# Side-chain substitutions in a minibinder against a DUF493 protein

The site on this DUF493 domain-containing protein from Cytophagales poses a mixed chemical problem. Hydrophobic side chains lie among lysines, arginines and exposed backbone groups, so a binder must cover nonpolar surface without leaving polar groups unpaired. The starting design, an 87-residue minibinder, meets it with helices 2 and 3. All structures and binding effects here are computed, and would need experiments to confirm them.

Target sequence: MGTEEFYASLRQKLEETNQYPVMYMFKFIVPTLTNKAAEVTALFGKDANITSRQSSNGKFTSITVRLVMLSSDEIIEKYQQVGKIEGVIML

Starting binder sequence: QKKKRKKLAAVLKKLDALIKSVKKKDSSYFSDFAEAMFEFFLDEYEDFPEQYEEVEEEDEDDEEELSQLLLYAEKLIEKIEEMLKEQ

Co-folded model of the target and the binder:
């Protein structure tokens, strides 16, 4: 699956699902024993509610970011920023 | 609002079936990943059902939260299906 196909599909889902402004819930999954959670967190500002949780087996960490977004373009821009971090699963 | 809840129920059944299918496979990494993903999703989902059972089932303000949960579930299914194809 190509990167542009991912974002085209994502844009369509966002437009079909959301009315803006929306309290959007980002979900990112990283391996627990890395600094990638900190790298993801750094891309979001003070207005974001950021929580994290380890899986029961301790191998994965879920990062949940709740933030008011004004458009699909804003959301996609955040996904593009996070997408530069190797090994982050974006949901 | 009622359409979205019915869709969520269908999506949850599909997700549960996918996770069970993954657990039957023997890949330890993929099984660990899928198990963690389901666990993370259940944290969001379990709060939601108890919320609606308890109170104002017609709460229009909950539509936004339901929409986000649906989107999460659909993306999760897509990711798991994609990983199953790459085996």
């Amino acid at each position: 699956m190509g990167t542009e196909e991912f974002y085209a599909s994502l844009r369509q889902k966002l437009e079909e699902t959301n009315q803006y402004p929306v309290m959007y819930m980002f979900k990112f999954i990283v391996p627990t024993l890395t600094n990638k959670a900190a790298e993801v967190t750094a891309l979001f500002g003070k207005d974001a509610n950021i929580t994290s949780r380890q899986s029961s087996n301790g191998k994965f960490t879920s990062i949940t970011v709740r933030l008011v977004m004004l458009s699909s373009d804003e959301i996609i821009e955040k996904y593009q920023q996070v997408g530069k971090i190797e090994g982050v699963i974006m949901l | 609002q009622k359409k979205k809840r019915k869709k969520l129920a269908a999506v949850l059944k599909k997700l549960d079936a996918l996770i069970k299918s993954v657990k039957k496979k023997d890949s330890s990494y993929f099984s660990d990943f899928a198990e963690a993903m389901f666990e993370f999703f259940l944290d969001e989902y379990e709060d939601f059902p108890e919320q609606y059972e308890e109170v104002e089932e017609e709460d229009e303000d909950d539509e936004e939260e339901l929409s986000q949960l649906l989107l999460y579930a659909e993306k999760l299914i897509e990711k798991i299906e994609e990983m199953l194809k790459e085996q």

1. L76M replaces a leucine in binder helix 3 that only grazes the target's Leu91. Predicted affinity falls. Met76 does pack against Leu91, as do binder Met37 and Tyr72, but contacts with target Ile29, Val22 and Asn18 disappear. The longer side chain may gain its contact at the expense of the fit elsewhere.

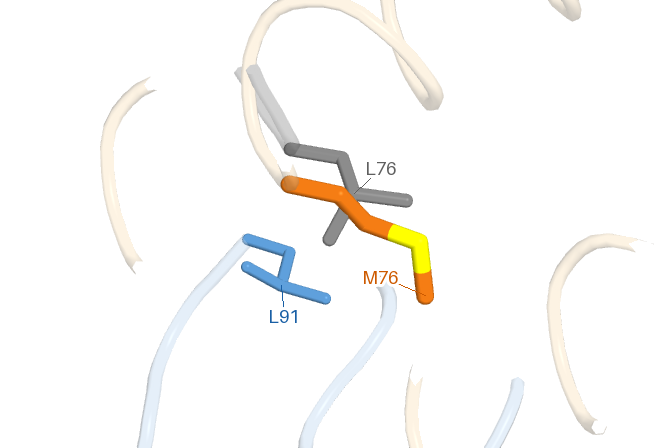
L76M beside target Leu91, with the old side chain in gray, the new one in orange and the target in blue. Each close-up shows one of several predicted models, with close polar atoms joined by dashes; the text goes by what most predictions agree on, which may be fewer bonds.

2. F40N changes a helix 2 phenylalanine that lies against target Ile29, Arg53 through Ser55, and Phe60 through Ser62. The mutant has lower predicted affinity than the starting design. Asn40 hydrogen-bonds to target Lys27 and Ser62, but a small amide probably cannot make up for the broad surface the ring covers.

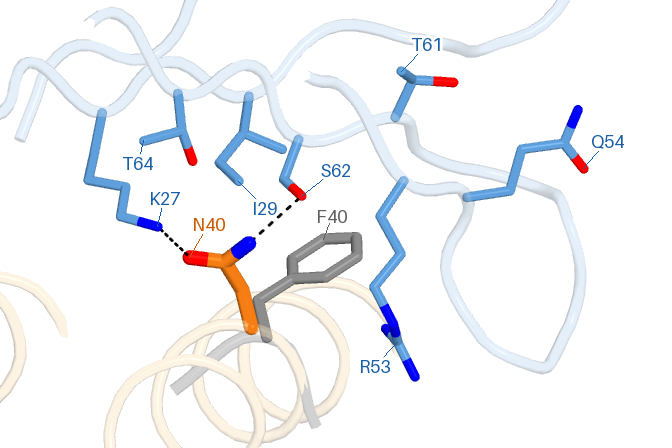
F40N among target Lys27, Ile29, Arg53 and Ser62.

3. E78F removes the helix 3 glutamate that forms a salt bridge with target Lys13. Predicted affinity drops. Phe78 reaches target Met1 and binder Glu74 takes over the salt bridge, but the binder loses hydrogen bonds to Tyr24 and the Met23 backbone. Those losses along helix 3 may outweigh the new packing.

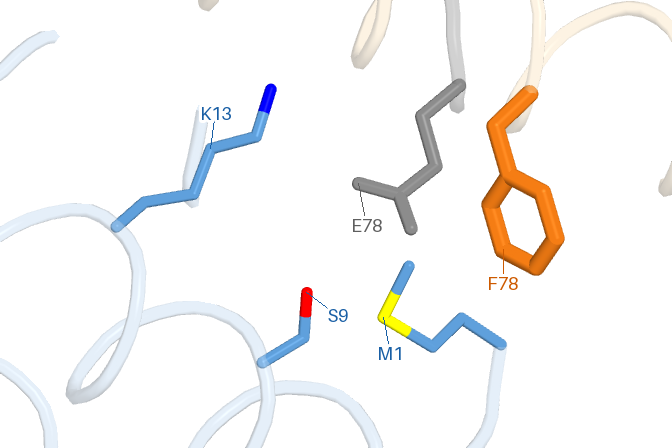
E78F near target Met1, Ser9 and Lys13.

4. F33L alters a helix 2 residue resting on target Phe60 and Ile89. Predicted affinity rises, and this mutant becomes the best design so far. Leu33 keeps both partners, while binder Leu76 now packs against target Leu91. The smaller hydrophobic side chain may let the helices settle more closely.

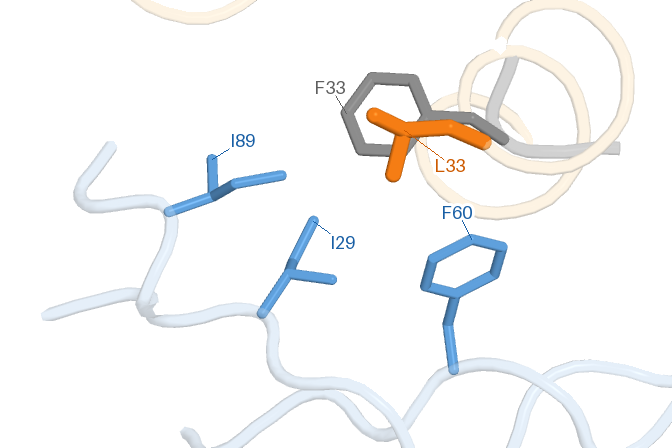
F33L with target Ile29, Phe60 and Ile89.

5. D32K+L71I changes a helix 2 aspartate paired with target Lys59 and a helix 3 leucine touching target Lys13 and Tyr24. Against the F33L design, predicted affinity falls. Lys32 puts like charges close together, Ile71 makes no lasting contact, and hydrogen bonds to target Asn18 and Tyr24 vanish. Either substitution could contribute.

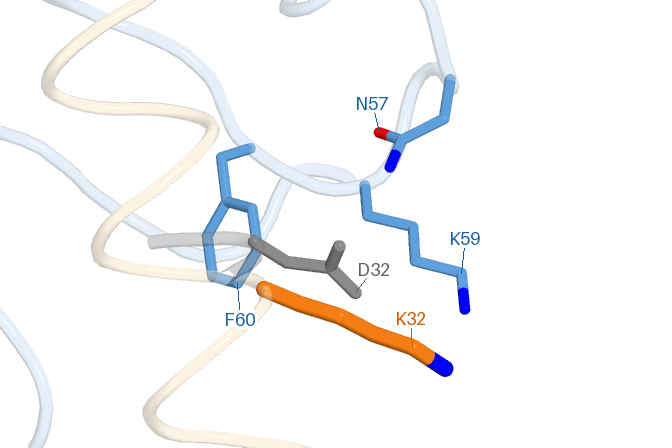
D32K near target Asn57, Lys59 and Phe60.

6. In L33E+K75L, the outgoing leucine contacts target Phe60 and Ile89. The outgoing helix 3 lysine hydrogen-bonds to target Tyr24, Tyr79 and the Leu91 backbone, and also packs on Leu91. Predicted affinity falls sharply, and no reliable bound arrangement emerges. Burying a carboxylate against hydrophobic residues is a plausible cost, though this mutant cannot separate the two substitutions.

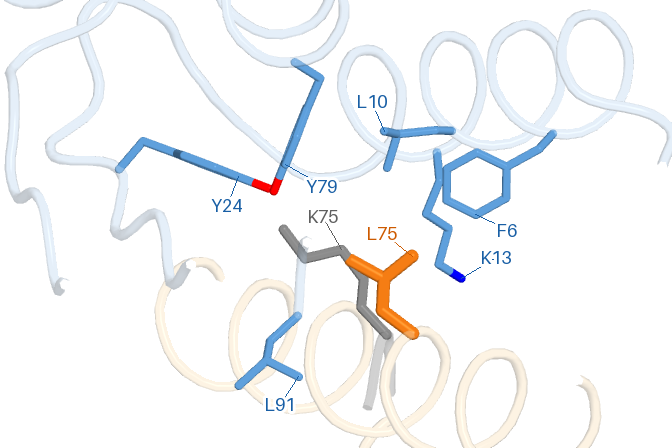
K75L with target Leu10, Tyr24, Tyr79 and Leu91.

7. F40Y+E44Y adds a hydroxyl to the extensively packed binder Phe40 and replaces its helix 2 neighbor Glu44, which pairs with target Lys27 and Arg66. The fall in predicted affinity is large. The modelled complex is too uncertain to give contacts, so crowding and the loss of the acid's salt bridges remain only possible explanations.

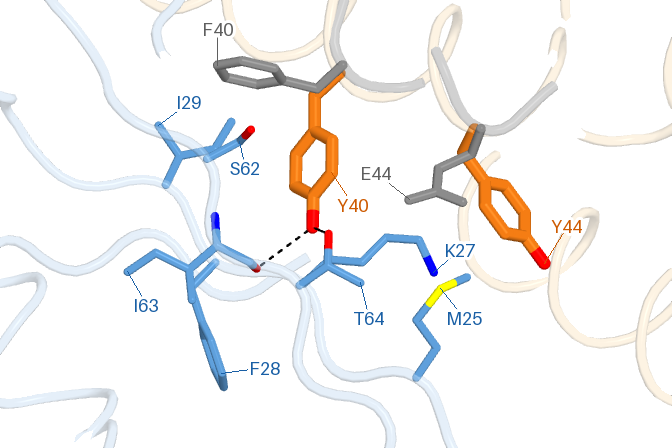
F40Y+E44Y near target Met25, Lys27, Ile29 and Ser62.

8. Q68S shortens a helix 3 glutamine that lies on target Tyr24 and hydrogen-bonds to Asn18 and the Met25 backbone. Predicted affinity falls steeply. Ser68 holds no steady contact, and binder Leu71 and Tyr72 lose target Lys13 and Met25, respectively. Serine seems too short to reach the strand backbone and anchor this part of the helix.

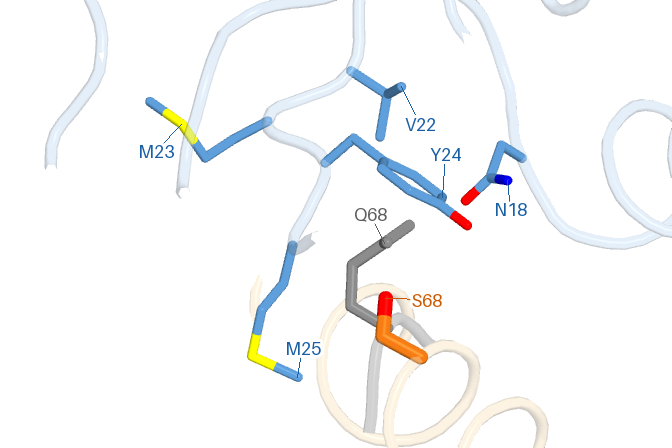
Q68S beside target Asn18, Tyr24 and Met25.

9. E39D+F40M changes adjacent residues in helix 2. Binder Glu39 packs on target Ser55 and Ser56 and hydrogen-bonds to the latter's side chain and backbone, while Phe40 spans the patch from Ile29 to Arg53 and Phe60. Predicted affinity ends far below that of the best design so far. Asp39 retains only the side-chain bond to Ser56, and Met40 touches just Ile29 and Ser62, suggesting lost reach and coverage.

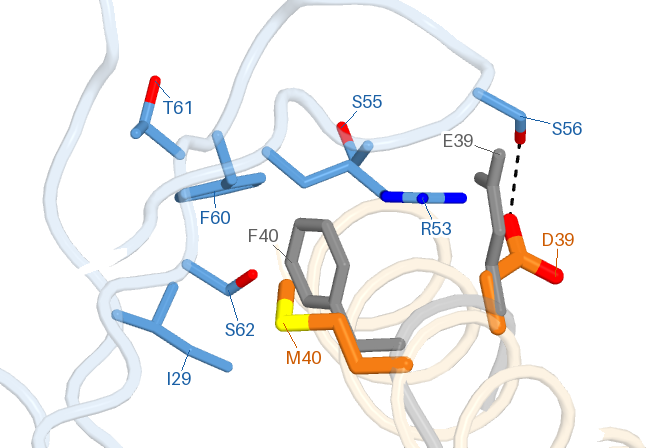
E39D+F40M among target Ile29, Ser55, Ser56 and Ser62.

10. F40M alone replaces the ring on that same patch, leaving binder Glu39 in place. Predicted affinity falls, though less than in mutant 9, which suggests that E39D adds a cost there. Met40 packs on target Lys27, Ile29 and Ser62 but misses Arg53 through Ser55, Phe60 and Thr61. Hydrophobicity without the ring's shape appears insufficient.

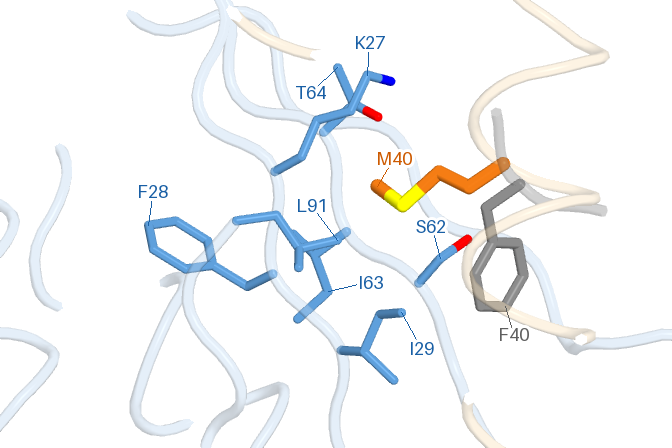
F40M with target Lys27, Ile29 and Ser62.

11. E64D shortens a helix 3 glutamate that touches target Val22 and hydrogen-bonds to the Met23 backbone. Predicted affinity is essentially unchanged, and the substitution is not kept. Asp64 has no persistent contact with the target, so these peripheral interactions probably contribute little.

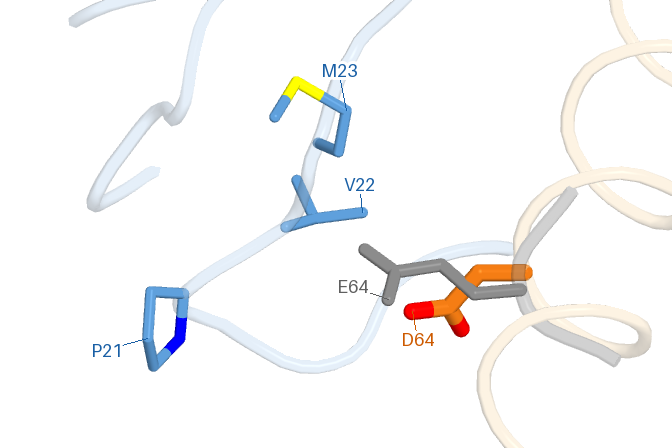
E64D near target Pro21, Val22 and Met23.

12. E39D+Q68S shortens both the binder glutamate at target Ser55 and Ser56 and the glutamine at Asn18, Tyr24 and Met25. A large drop in predicted affinity follows. Asp39 keeps both hydrogen bonds to Ser56, but Ser68 again loses contact, and binder Glu44 parts from target Arg66. Q68S causes a large drop alone, so this says little about E39D.

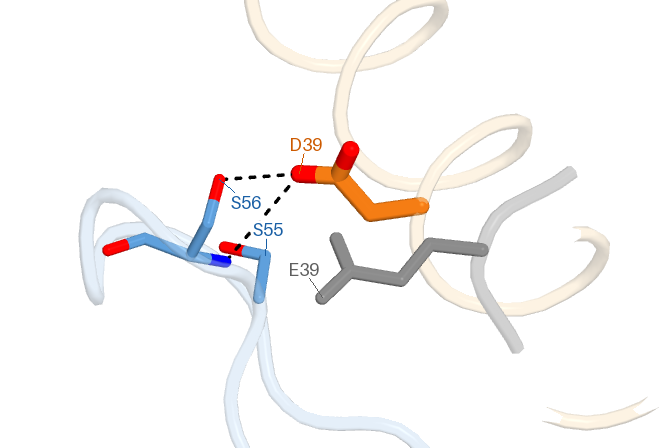
E39D beside target Ser55 and Ser56.

13. E39D+Y72L combines the shorter acid at the target's Ser56 loop with replacement of a helix 3 tyrosine lying on target Met25 and Lys27. Predicted affinity falls a long way. Asp39 loses the backbone hydrogen bond, Leu72 exchanges Met25 for Leu91, and binder Lys79 lets go of Leu91. The ring may cover the strand better, but neither substitution is tested alone.

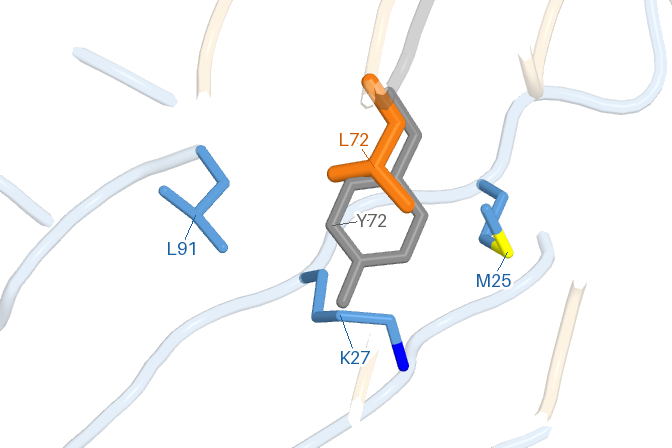
Y72L with target Met25, Lys27 and Leu91.

14. L71I, now on its own, changes the binder leucine against target Lys13 and Tyr24. Predicted affinity declines. Ile71 makes no stable contact, and interactions with target Asn18, Met25 and Arg66 are also lost. Branching nearer the backbone probably denies isoleucine the reach of leucine. This substitution could account for mutant 5, leaving the cost of D32K unresolved.

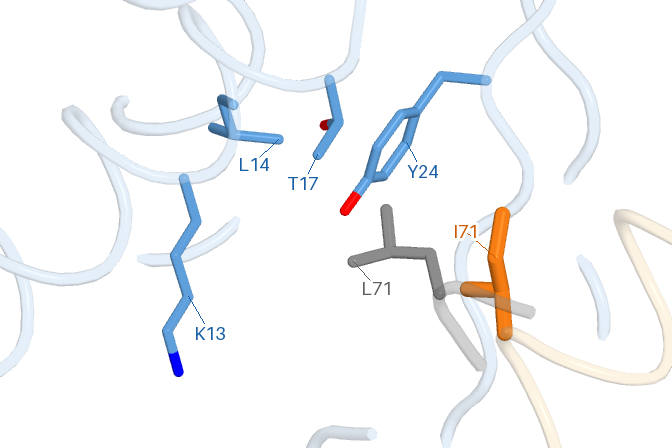
L71I near target Lys13, Leu14, Thr17 and Tyr24.

15. A36G+K75L removes a helix 2 methyl group touching target Phe60, along with the lysine that hydrogen-bonds to target Tyr24, Tyr79 and Leu91. Predicted affinity rises, and both substitutions join F33L in the best design so far. Gly36 just brushes target Ser55, while Leu75 packs on Leu10 and Leu91. Leucine may suit these nonpolar neighbors and avoid the cost of burying a charge, although credit belongs to the pair. The result also points toward L33E as the main difficulty in mutant 6.

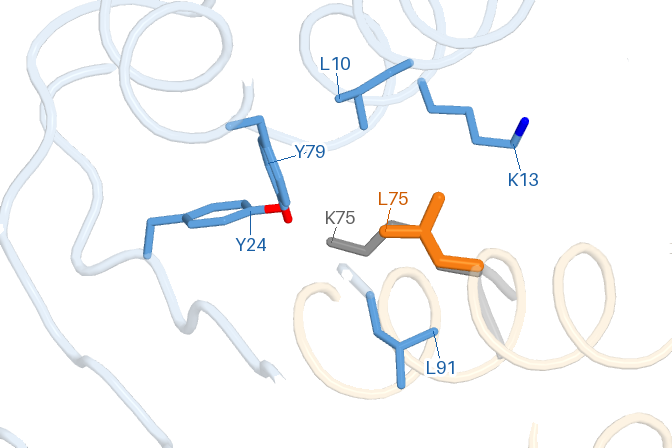
K75L among target Leu10, Lys13, Tyr24 and Leu91.

16. M37L+E64D changes a helix 2 methionine, now touching target Ile29 and Ile89, and the glutamate at target Val22 and Met23. Predicted affinity falls. Leu37 reaches only Ile29, and Asp64 scarcely meets Val22. Since E64D is neutral in an earlier background, the loss of methionine's reach is the likelier cause.

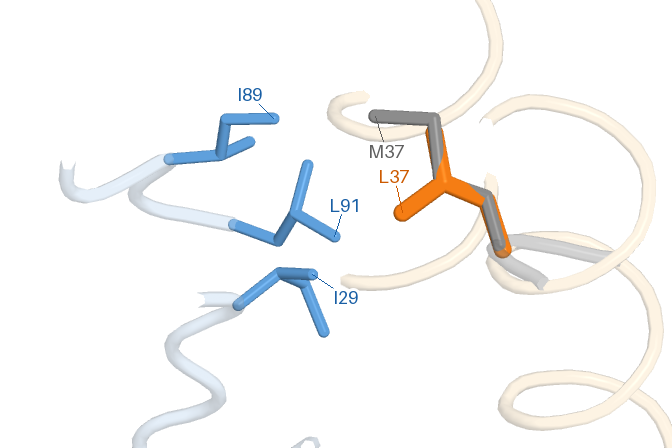
M37L with target Ile29, Ile89 and Leu91.

17. Q51A replaces a binder loop glutamine that has no regular contact with the target. Predicted affinity rises, and the substitution is kept. Ala51 also makes no steady contact. Elsewhere, binder Glu44 gains packing on target Met25, while Glu39 loses packing on Ser56. These small shifts do not clearly explain the gain.

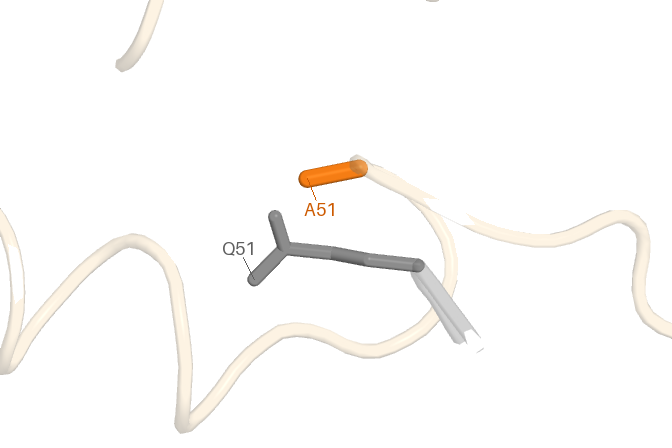
Q51A, with no target residue close enough to be drawn.

The best design overall is mutant 17, carrying F33L+A36G+Q51A+K75L. Its predicted affinity is far above that of the starting design, and its interface is modelled with confidence.

Final binder sequence: QKKKRKKLAAVLKKLDALIKSVKKKDSSYFSDLAEGMFEFFLDEYEDFPEAYEEVEEEDEDDEEELSQLLLYAELLIEKIEEMLKEQ

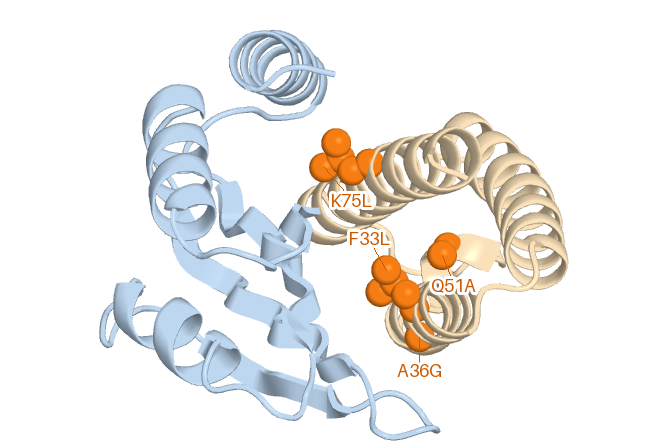
The final complex, with the target in pale blue, the binder in pale orange and the substituted side chains as orange spheres.

The predictions favor two main anchors on the binder: Phe40 spread over target Ile29, Arg53 and Phe60, and Gln68 reaching target Asn18 and the Met25 backbone. Around them, they favor nonpolar side chains of particular shapes. Leucine suits binder position 33, against target Phe60 and Ile89, and position 71, against Lys13 and Tyr24. Support for Met37, Tyr72 and the Gly36 and Leu75 pair comes only from combined substitutions. Alanine is preferred to glutamine at loop position 51, for reasons that remain unclear.

The favored design also meets the target's basic residues with acids: binder Asp32 at Lys59, Glu39 and Asp43 at Arg53, Glu44 at Lys27 and Arg66, and Glu78 at Lys13. Glu64, by contrast, tolerates shortening. The predictions argue against shrinking either anchor, using isoleucine at position 71, or introducing the larger Met76 or Phe78, whose new contacts come with losses elsewhere. More tentatively, they discourage a charge at position 33 and a shorter acid at position 39.